# Nanobody mutations against a DUF503 domain-containing protein

The target, a DUF503 domain-containing protein from the Terrabacteria group: MPAFVGLLTIDLQIPGASTLKQKRSAVKSLRERLVRQFSASVAETDQLDDPRRATLAVACVSGDKKHVEKVLANIEAAACRDRDVIVEGAFAEIL

The starting nanobody, numbered sequentially along the chain: QVQLQESGGGLVQAGGSLRLSCAASGRSISTYTMGWFRQAPGKEREFVTAILPPDGITNYADSVKGRFTISRDNAKNTAYLQMNSLKPEDTAVYYCAGRRLDFGRTPEPYPYWGQGTQVTVSS

The predicted pose of the binder on its target:
Amino acid sequence: MPAFVGLLTIDLQIPGASTLKQKRSAVKSLRERLVRQFSASVAETDQLDDPRRATLAVACVSGDKKHVEKVLANIEAAACRDRDVIVEGAFAEIL
Amino acid sequence: QVQLQESGGGLVQAGGSLRLSCAASGRSISTYTMGWFRQAPGKEREFVTAILPPDGITNYADSVKGRFTISRDNAKNTAYLQMNSLKPEDTAVYYCAGRRLDFGRTPEPYPYWGQGTQVTVSS
Repeated sequence: MPAFVGLLTIDLQIPGASTLKQKRSAVKSLRERLVRQFSASVAETDQLDDPRRATLAVACVSGDKKHVEKVLANIEAAACRDRDVIVEGAFAEIL
Repeated sequence: QVQLQESGGGLVQAGGSLRLSCAASGRSISTYTMGWFRQAPGKEREFVTAILPPDGITNYADSVKGRFTISRDNAKNTAYLQMNSLKPEDTAVYYCAGRRLDFGRTPEPYPYWGQGTQVTVSS
């Protein structure tokens, strides 16, 4: 049975942050909510030294490719609804 | 492949309004996220807004919230940016961009771009 691994990269702006601590708090809150809601693995992987920007990597796995695609699309939508971040872009791959 | 062409740019006085259009061809945009970016002279290109398929969730940069509205007309295969209460700092080349989560493709945040349209806001 094949397993499908989906990787979503999300580019964020954090307009309410003026320090790295404030950015990390907003990003941590979003990351924890995405992990809880979607059972995904989420990490900040780029823009670590920019208080106004962050890049999240999101991974999920399933034996159903269409399920992976749907979960990743829902994760992007949830990030867009977050009131503390702005999603500037996103892209996904199946590995 | 989708091709994007912006139109509607021009010179407008501060406080005025302008509507940009992004006509798409080659593919339907109904499954695409459509976005607008802008680049002022000497500055990096910055995100303005995006509209997600299919339910039309929108996302706006703080600098334009309440003044700019993104929309789409899938029947005309066109995205729009309504810009109200324009300020001199909105002066830039505005770019339409598109993306879709096409699994198995080369990963880029926005692989499809128009050529840009100039917006100049005079004080």

Every structure and binding effect we discuss is a computed prediction, and none has been measured.

## 1. Leu52Asn + Phe103Arg

We begin with the starting nanobody as our parent sequence. Its Leu52, in CDR2, rests against the target's helical Glu76, Ala77 and Cys80, while Phe103, in CDR3, meets target Glu69, Leu72, Ala92, Glu93 and Ile94.

This variant ranks far worse and has no reliable pose. Making two hydrophobic contacts polar may be the cost, but we cannot separate them.

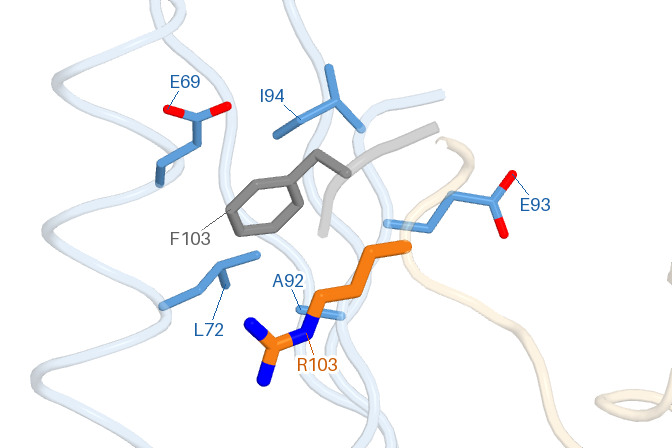
Phe103Arg near target Glu69, Leu72 and Ile94, with the old side chain gray, the new one orange and target residues blue. Here and below, any dashes link polar atoms that lie close in one sampled model; the text counts only contacts that most of the models share.

## 2. Gly56Asp + Ile57Thr

In CDR2, Gly56 has no lasting partner, and Ile57 lies against target Ala77, Cys80 and Arg81.

The pair is computed to be unfavorable, and its placement is uncertain. Threonine offers the helix less nonpolar surface, and aspartate may restrict the loop.

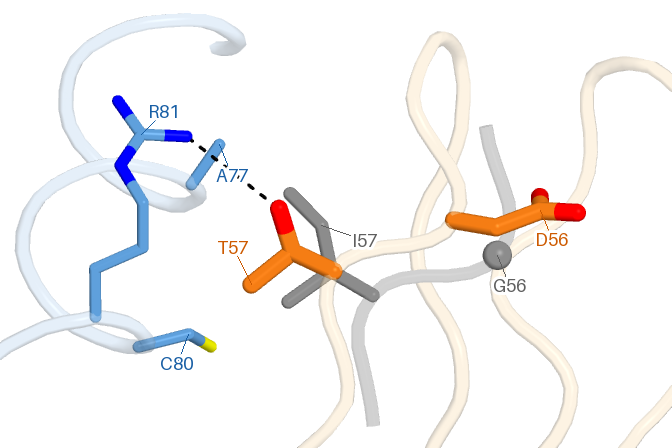
Ile57Thr and Gly56Asp beside target Ala77, Cys80 and Arg81.

## 3. Leu52Tyr + Leu101Ile

We return to Leu52 on the target helix, together with CDR3's Leu101, which touches target Ala73 and Phe91.

The variant ranks worse, without a trustworthy pose. Shape could matter at either site, since tyrosine is bulkier and isoleucine branches nearer the backbone.

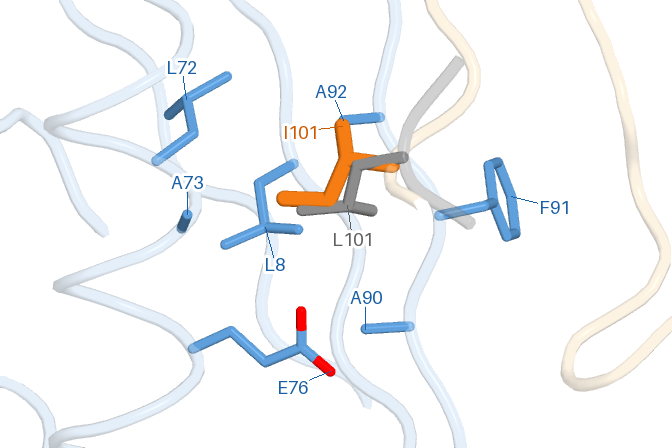
Leu101Ile among target Leu8, Ala73, Glu76 and Phe91.

## 4. Arg99Tyr + Pro109Leu

Both positions are in CDR3. Arg99 forms a salt bridge with target Glu76 and touches Ala90, and Pro109 leans on target Phe91.

We expect sharply reduced affinity, and no dependable pose emerges. The pair removes a charge and a backbone constraint, and either might matter.

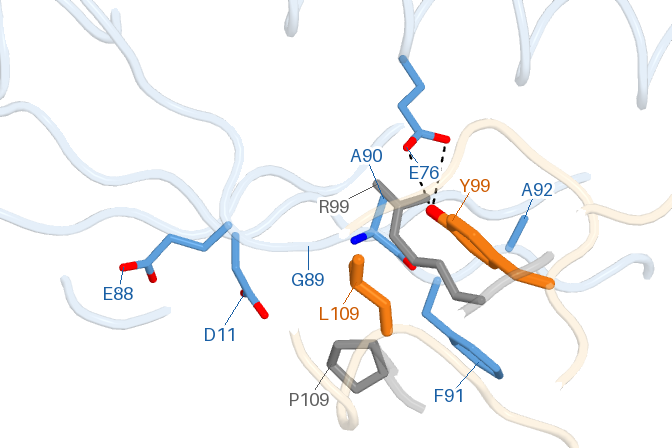
Pro109Leu and Arg99Tyr near target Glu76, Ala90 and Phe91.

## 5. Arg99Gly + Asp102Gly

Here we mutate Arg99, the partner of target Glu76, along with Asp102, which only grazes target Ala92.

The result ranks worse, and the binding mode is unresolved. Glycine cannot reach the glutamate, and two glycines probably loosen CDR3.

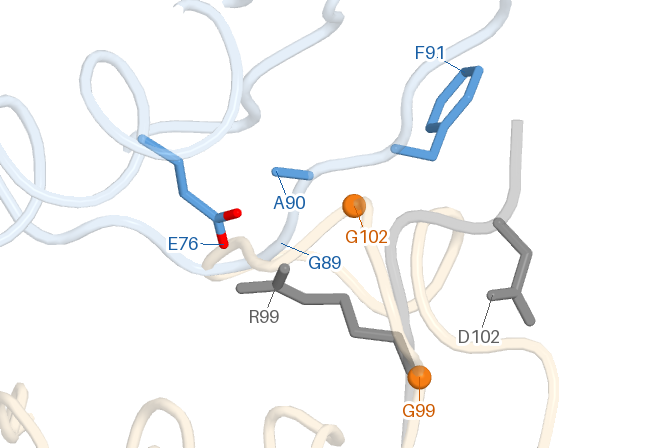
Asp102Gly and Arg99Gly, laid onto the parent's pose, near target Glu76 and Phe91.

## 6. Leu52Tyr + Thr106Arg

Leu52 sits over target Glu76, Ala77 and Cys80, whereas Thr106, in CDR3, has no regular contact.

This combination is computed to be unfavorable and cannot be placed reliably. Both Tyr52 variants lose, suggesting that the ring fits the helix poorly, though neither tests it alone.

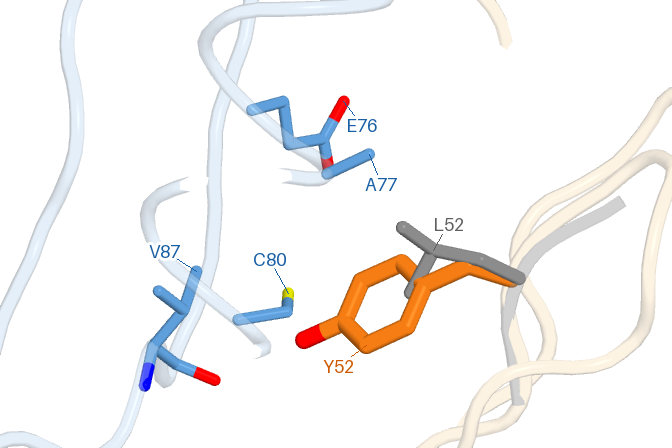
Leu52Tyr, laid onto the parent's pose, beside target Glu76, Ala77 and Cys80.

## 7. Leu101Arg + Tyr110Phe

Leu101 contacts target Ala73 and Phe91, and Tyr110, late in CDR3, brushes target Glu88 and Gly89.

The variant ranks far worse, with no credible pose. A charge on that nonpolar patch is the likelier culprit, although the lost hydroxyl may contribute.

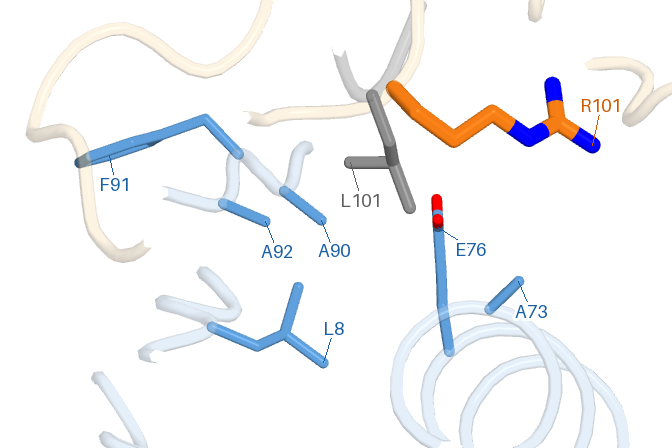
Leu101Arg, laid onto the parent's pose, among target Leu8, Ala73 and Phe91.

## 8. Pro107Arg

Pro107, in CDR3, rests on Phe91 in a target strand.

This mutation is expected to enhance affinity greatly, and the variant becomes the parent sequence. Arg107 keeps the Phe91 contact and adds a salt bridge to target Glu93, while the nanobody's Arg99 and Pro109 gain contact with target Gly89. Arginine seems well suited here, with a hydrocarbon stem for the ring and a charged tip for the acid.

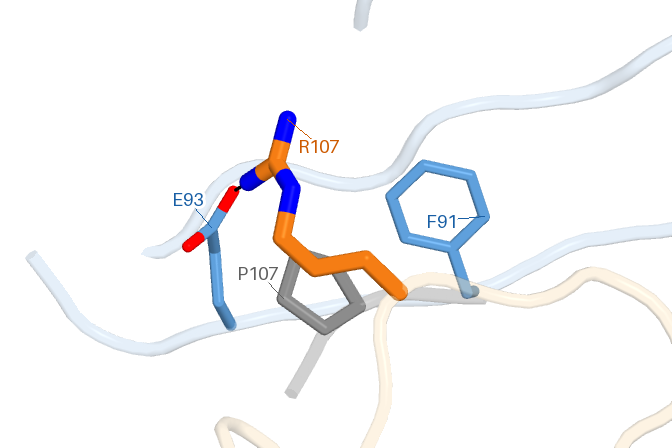
Pro107Arg with target Phe91 and Glu93.

## 9. Phe103Leu + Gly104Val

Phe103 spans the target from Glu69 and Leu72 to Ile94, and Gly104 makes a backbone hydrogen bond with target Ala92.

The pair ranks worse. Neither new residue holds a contact, and the nanobody's Arg99 and Leu101 lose target Gly89 and Leu8, respectively. Valine may disfavor the turn that glycine allows.

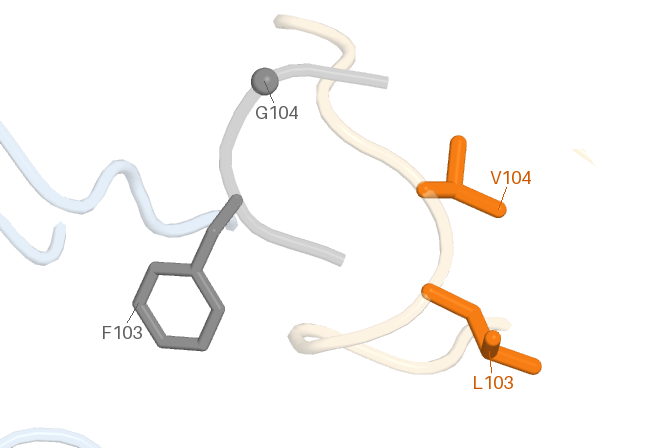
Phe103Leu and Gly104Val, with the parent laid onto the new pose and no target residue close enough to draw.

## 10. Arg107Pro + Glu108Asp

Arg107 engages target Phe91 and Glu93, while neighboring Glu108 skims target Ala90 and Phe91.

The change is computed to be strongly unfavorable. Pro107 scarcely reaches Phe91, Asp108 has no partner, and the nanobody's Leu101, Phe103 and Pro109 each lose a contact. Undoing the arginine probably explains much of this.

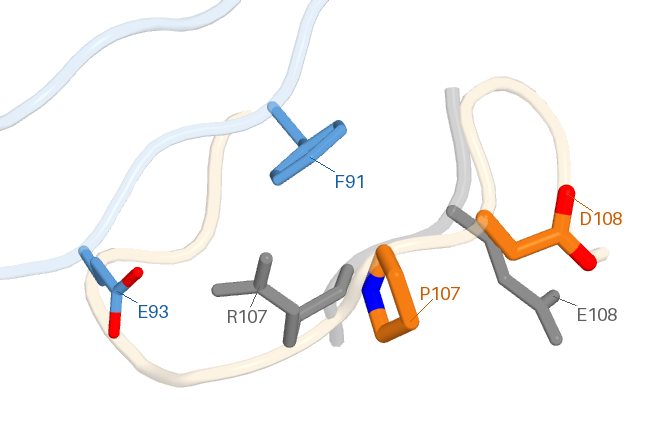
Arg107Pro and Glu108Asp near target Phe91 and Glu93.

## 11. Arg99Tyr + Arg107Pro

Now we replace two arginines. Arg99 pairs with target Glu76 and touches Gly89 and Ala90, and Arg107 pairs with target Glu93.

The variant ranks about level, so the parent sequence stays. Pro107 hardly meets the target, but Tyr99 hydrogen-bonds to target Glu76 and the Ala90 backbone, and Tyr110 gains a bond to the target's Glu88 backbone. Notice that this is simply the starting nanobody with Tyr99. Tyrosine therefore helps in that background, which casts suspicion on Pro109Leu in variant 4.

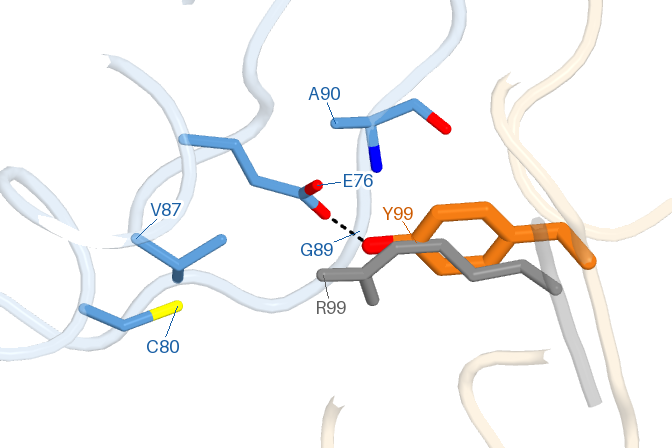
Arg99Tyr beside target Glu76, Gly89 and Ala90.

## 12. Asn59His

Asn59, in CDR2, touches target Ile86 and hydrogen-bonds to the Val87 backbone.

Histidine is expected to reduce affinity. It retains both interactions and adds contact and a backbone hydrogen bond with target Cys80, so the contacts do not explain the loss.

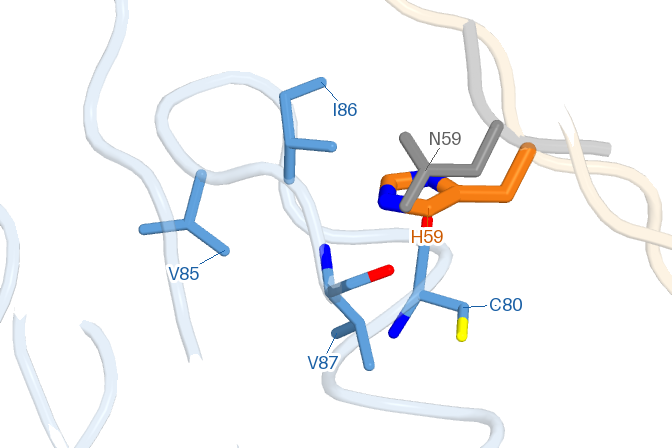
Asn59His near target Cys80, Ile86 and Val87.

## 13. Ile57Val + Tyr110Trp

In the parent sequence, Ile57 meets target Ala77 and Arg81, and Tyr110 lies over target Gly89.

This variant ranks better and becomes the parent sequence. Val57 retains only Arg81, while Trp110 keeps Gly89 and hydrogen-bonds to the target's Glu88 backbone. That bond is a plausible source of the gain, but neither mutation is tested alone.

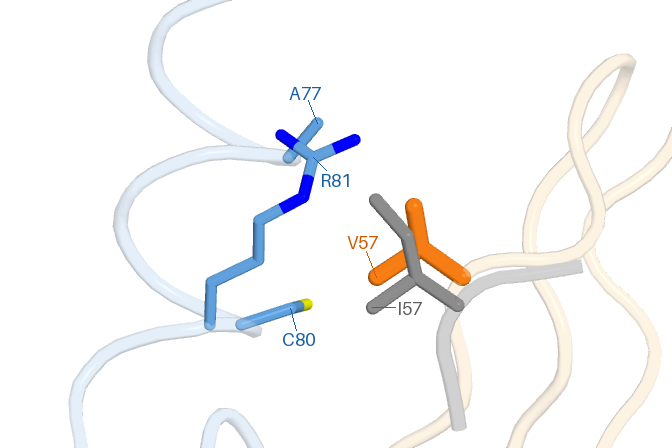
Ile57Val beside target Ala77, Cys80 and Arg81.

## 14. Phe103His + Glu108Asp

Phe103 contacts target Glu69, Leu72, Ala92, Glu93 and Ile94, with a backbone hydrogen bond to Ala92. Glu108 just brushes target Phe91.

The pair is computed to be favorable, and we carry both mutations into the parent sequence. His103 only grazes Ala92, Asp108 remains peripheral, and Gly104 loses its backbone bond to the target. The nanobody's Asp55 gains a salt bridge with target Arg81, but the contacts offer no clear explanation. Evidently, broad contact at position 103 is dispensable.

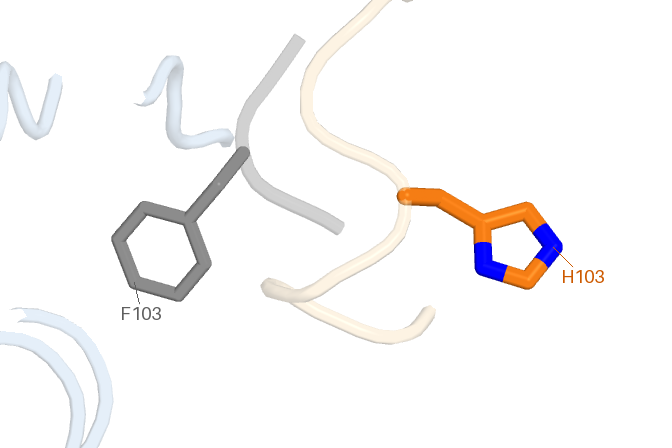
Phe103His, with the parent laid onto the new pose and no target residue close enough to draw.

## 15. Gly104Asn + Pro109Gly

Gly104 lightly touches target Ala92, Glu93 and Ile94, and Pro109 sits against target Gly89 and Phe91.

We expect reduced affinity. Asn104 has no stable partner, and Gly109 merely skims target Ala90. Losing proline's ring plausibly costs both packing and rigidity, though Asn104 may share the blame.

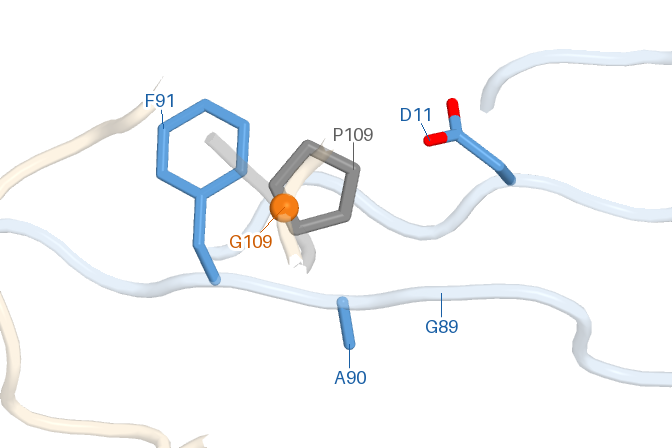
Pro109Gly near target Gly89, Ala90 and Phe91.

## 16. Arg105Tyr

Arg105, in CDR3, makes no consistent contact with the target.

The ranking is essentially unchanged, and we keep the parent sequence. Tyrosine finds no partner either, as we might expect outside the interface.

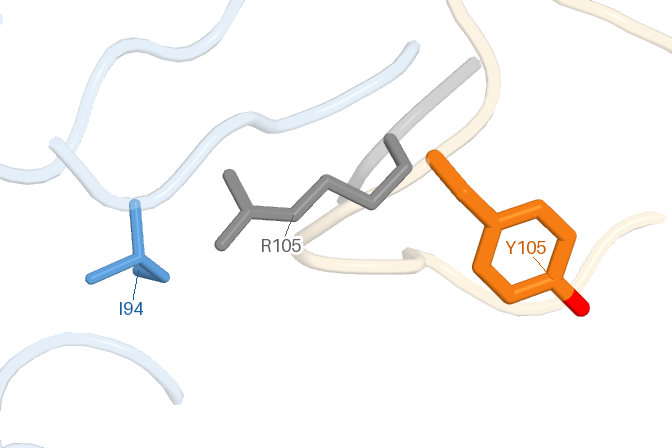
Arg105Tyr with target Ile94.

## 17. Arg107Leu

Arg107 lies along target Phe91 and forms its salt bridge with Glu93.

Leucine ranks worse. It holds neither contact, and the bridge from nanobody Asp55 to target Arg81 also disappears. Hydrophobicity alone seems insufficient without arginine's reach and charge.

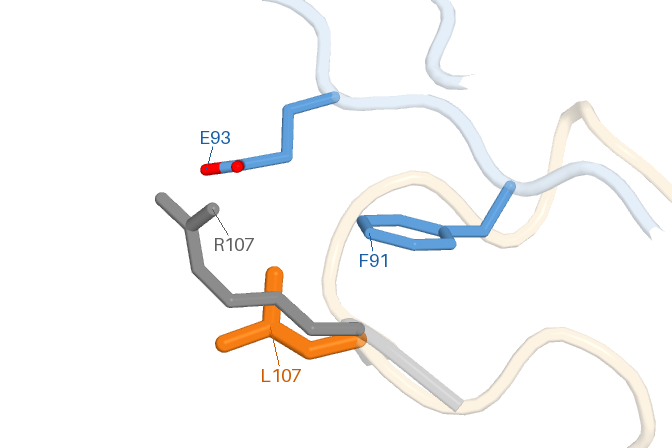
Arg107Leu near target Phe91 and Glu93.

## 18. Gly56Asn + Arg99Tyr

Gly56 has no steady partner. Arg99 bridges to target Glu76, touches Gly89 and Ala90, and hydrogen-bonds to the Ala90 backbone.

The combination is computed to be unfavorable. Asn56 contacts nothing consistently, and Tyr99 hydrogen-bonds to Glu76, but the salt bridges from Asp55 and Arg107 vanish, and nanobody Asp102 approaches the like-charged target Glu69. Tyrosine's earlier benefit may depend on its background, or Asn56 may be responsible.

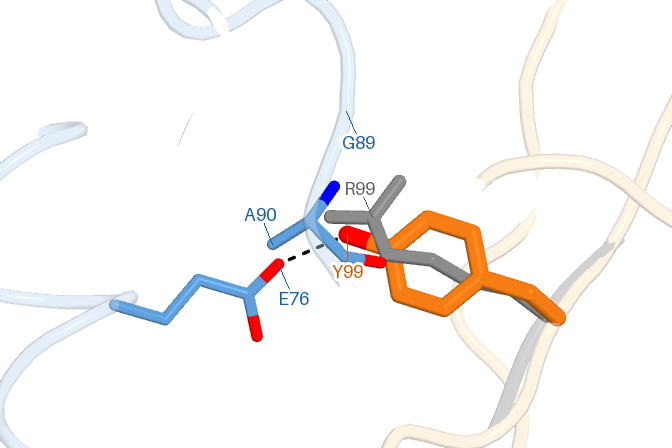
Arg99Tyr beside target Glu76, Gly89 and Ala90.

## What this target wants from a binder

The best design is variant 14, which carries Ile57Val + Phe103His + Pro107Arg + Glu108Asp + Tyr110Trp. It ranks far better than the start and has a confidently predicted interface.

Its sequence is: QVQLQESGGGLVQAGGSLRLSCAASGRSISTYTMGWFRQAPGKEREFVTAILPPDGVTNYADSVKGRFTISRDNAKNTAYLQMNSLKPEDTAVYYCAGRRLDHGRTRDPWPYWGQGTQVTVSS

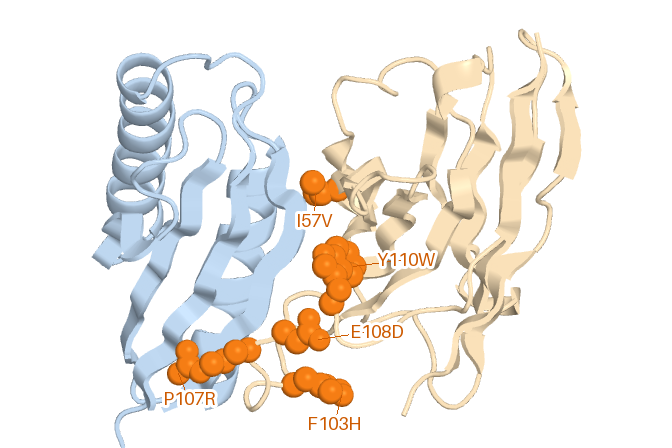
The final complex, with the target pale blue, the nanobody pale orange and side chains that differ from the start as orange spheres.

The predictions favor complementary charges around a nonpolar center. The clearest case is the nanobody's Arg107, which reaches across target Phe91 to Glu93. Arg99 pairs with target Glu76, although tyrosine can serve in some backgrounds, and Asp55 pairs with target Arg81.

For the center, they favor leucines at binder positions 52 and 101, a small aliphatic residue at 57, and proline at 109 against target Gly89 and Phe91. Asn59 and Trp110 supply hydrogen bonds to the target's strand backbone. Framework Phe47 and Asp62, both untested, touch target Ile86 and Pro15, respectively.

The predictions argue against proline or leucine at binder position 107 and histidine at 59. More tentatively, because the evidence comes from paired mutations, they discourage polar or bulky replacements for the two leucines and the loss of Pro109, Gly56 or Gly104.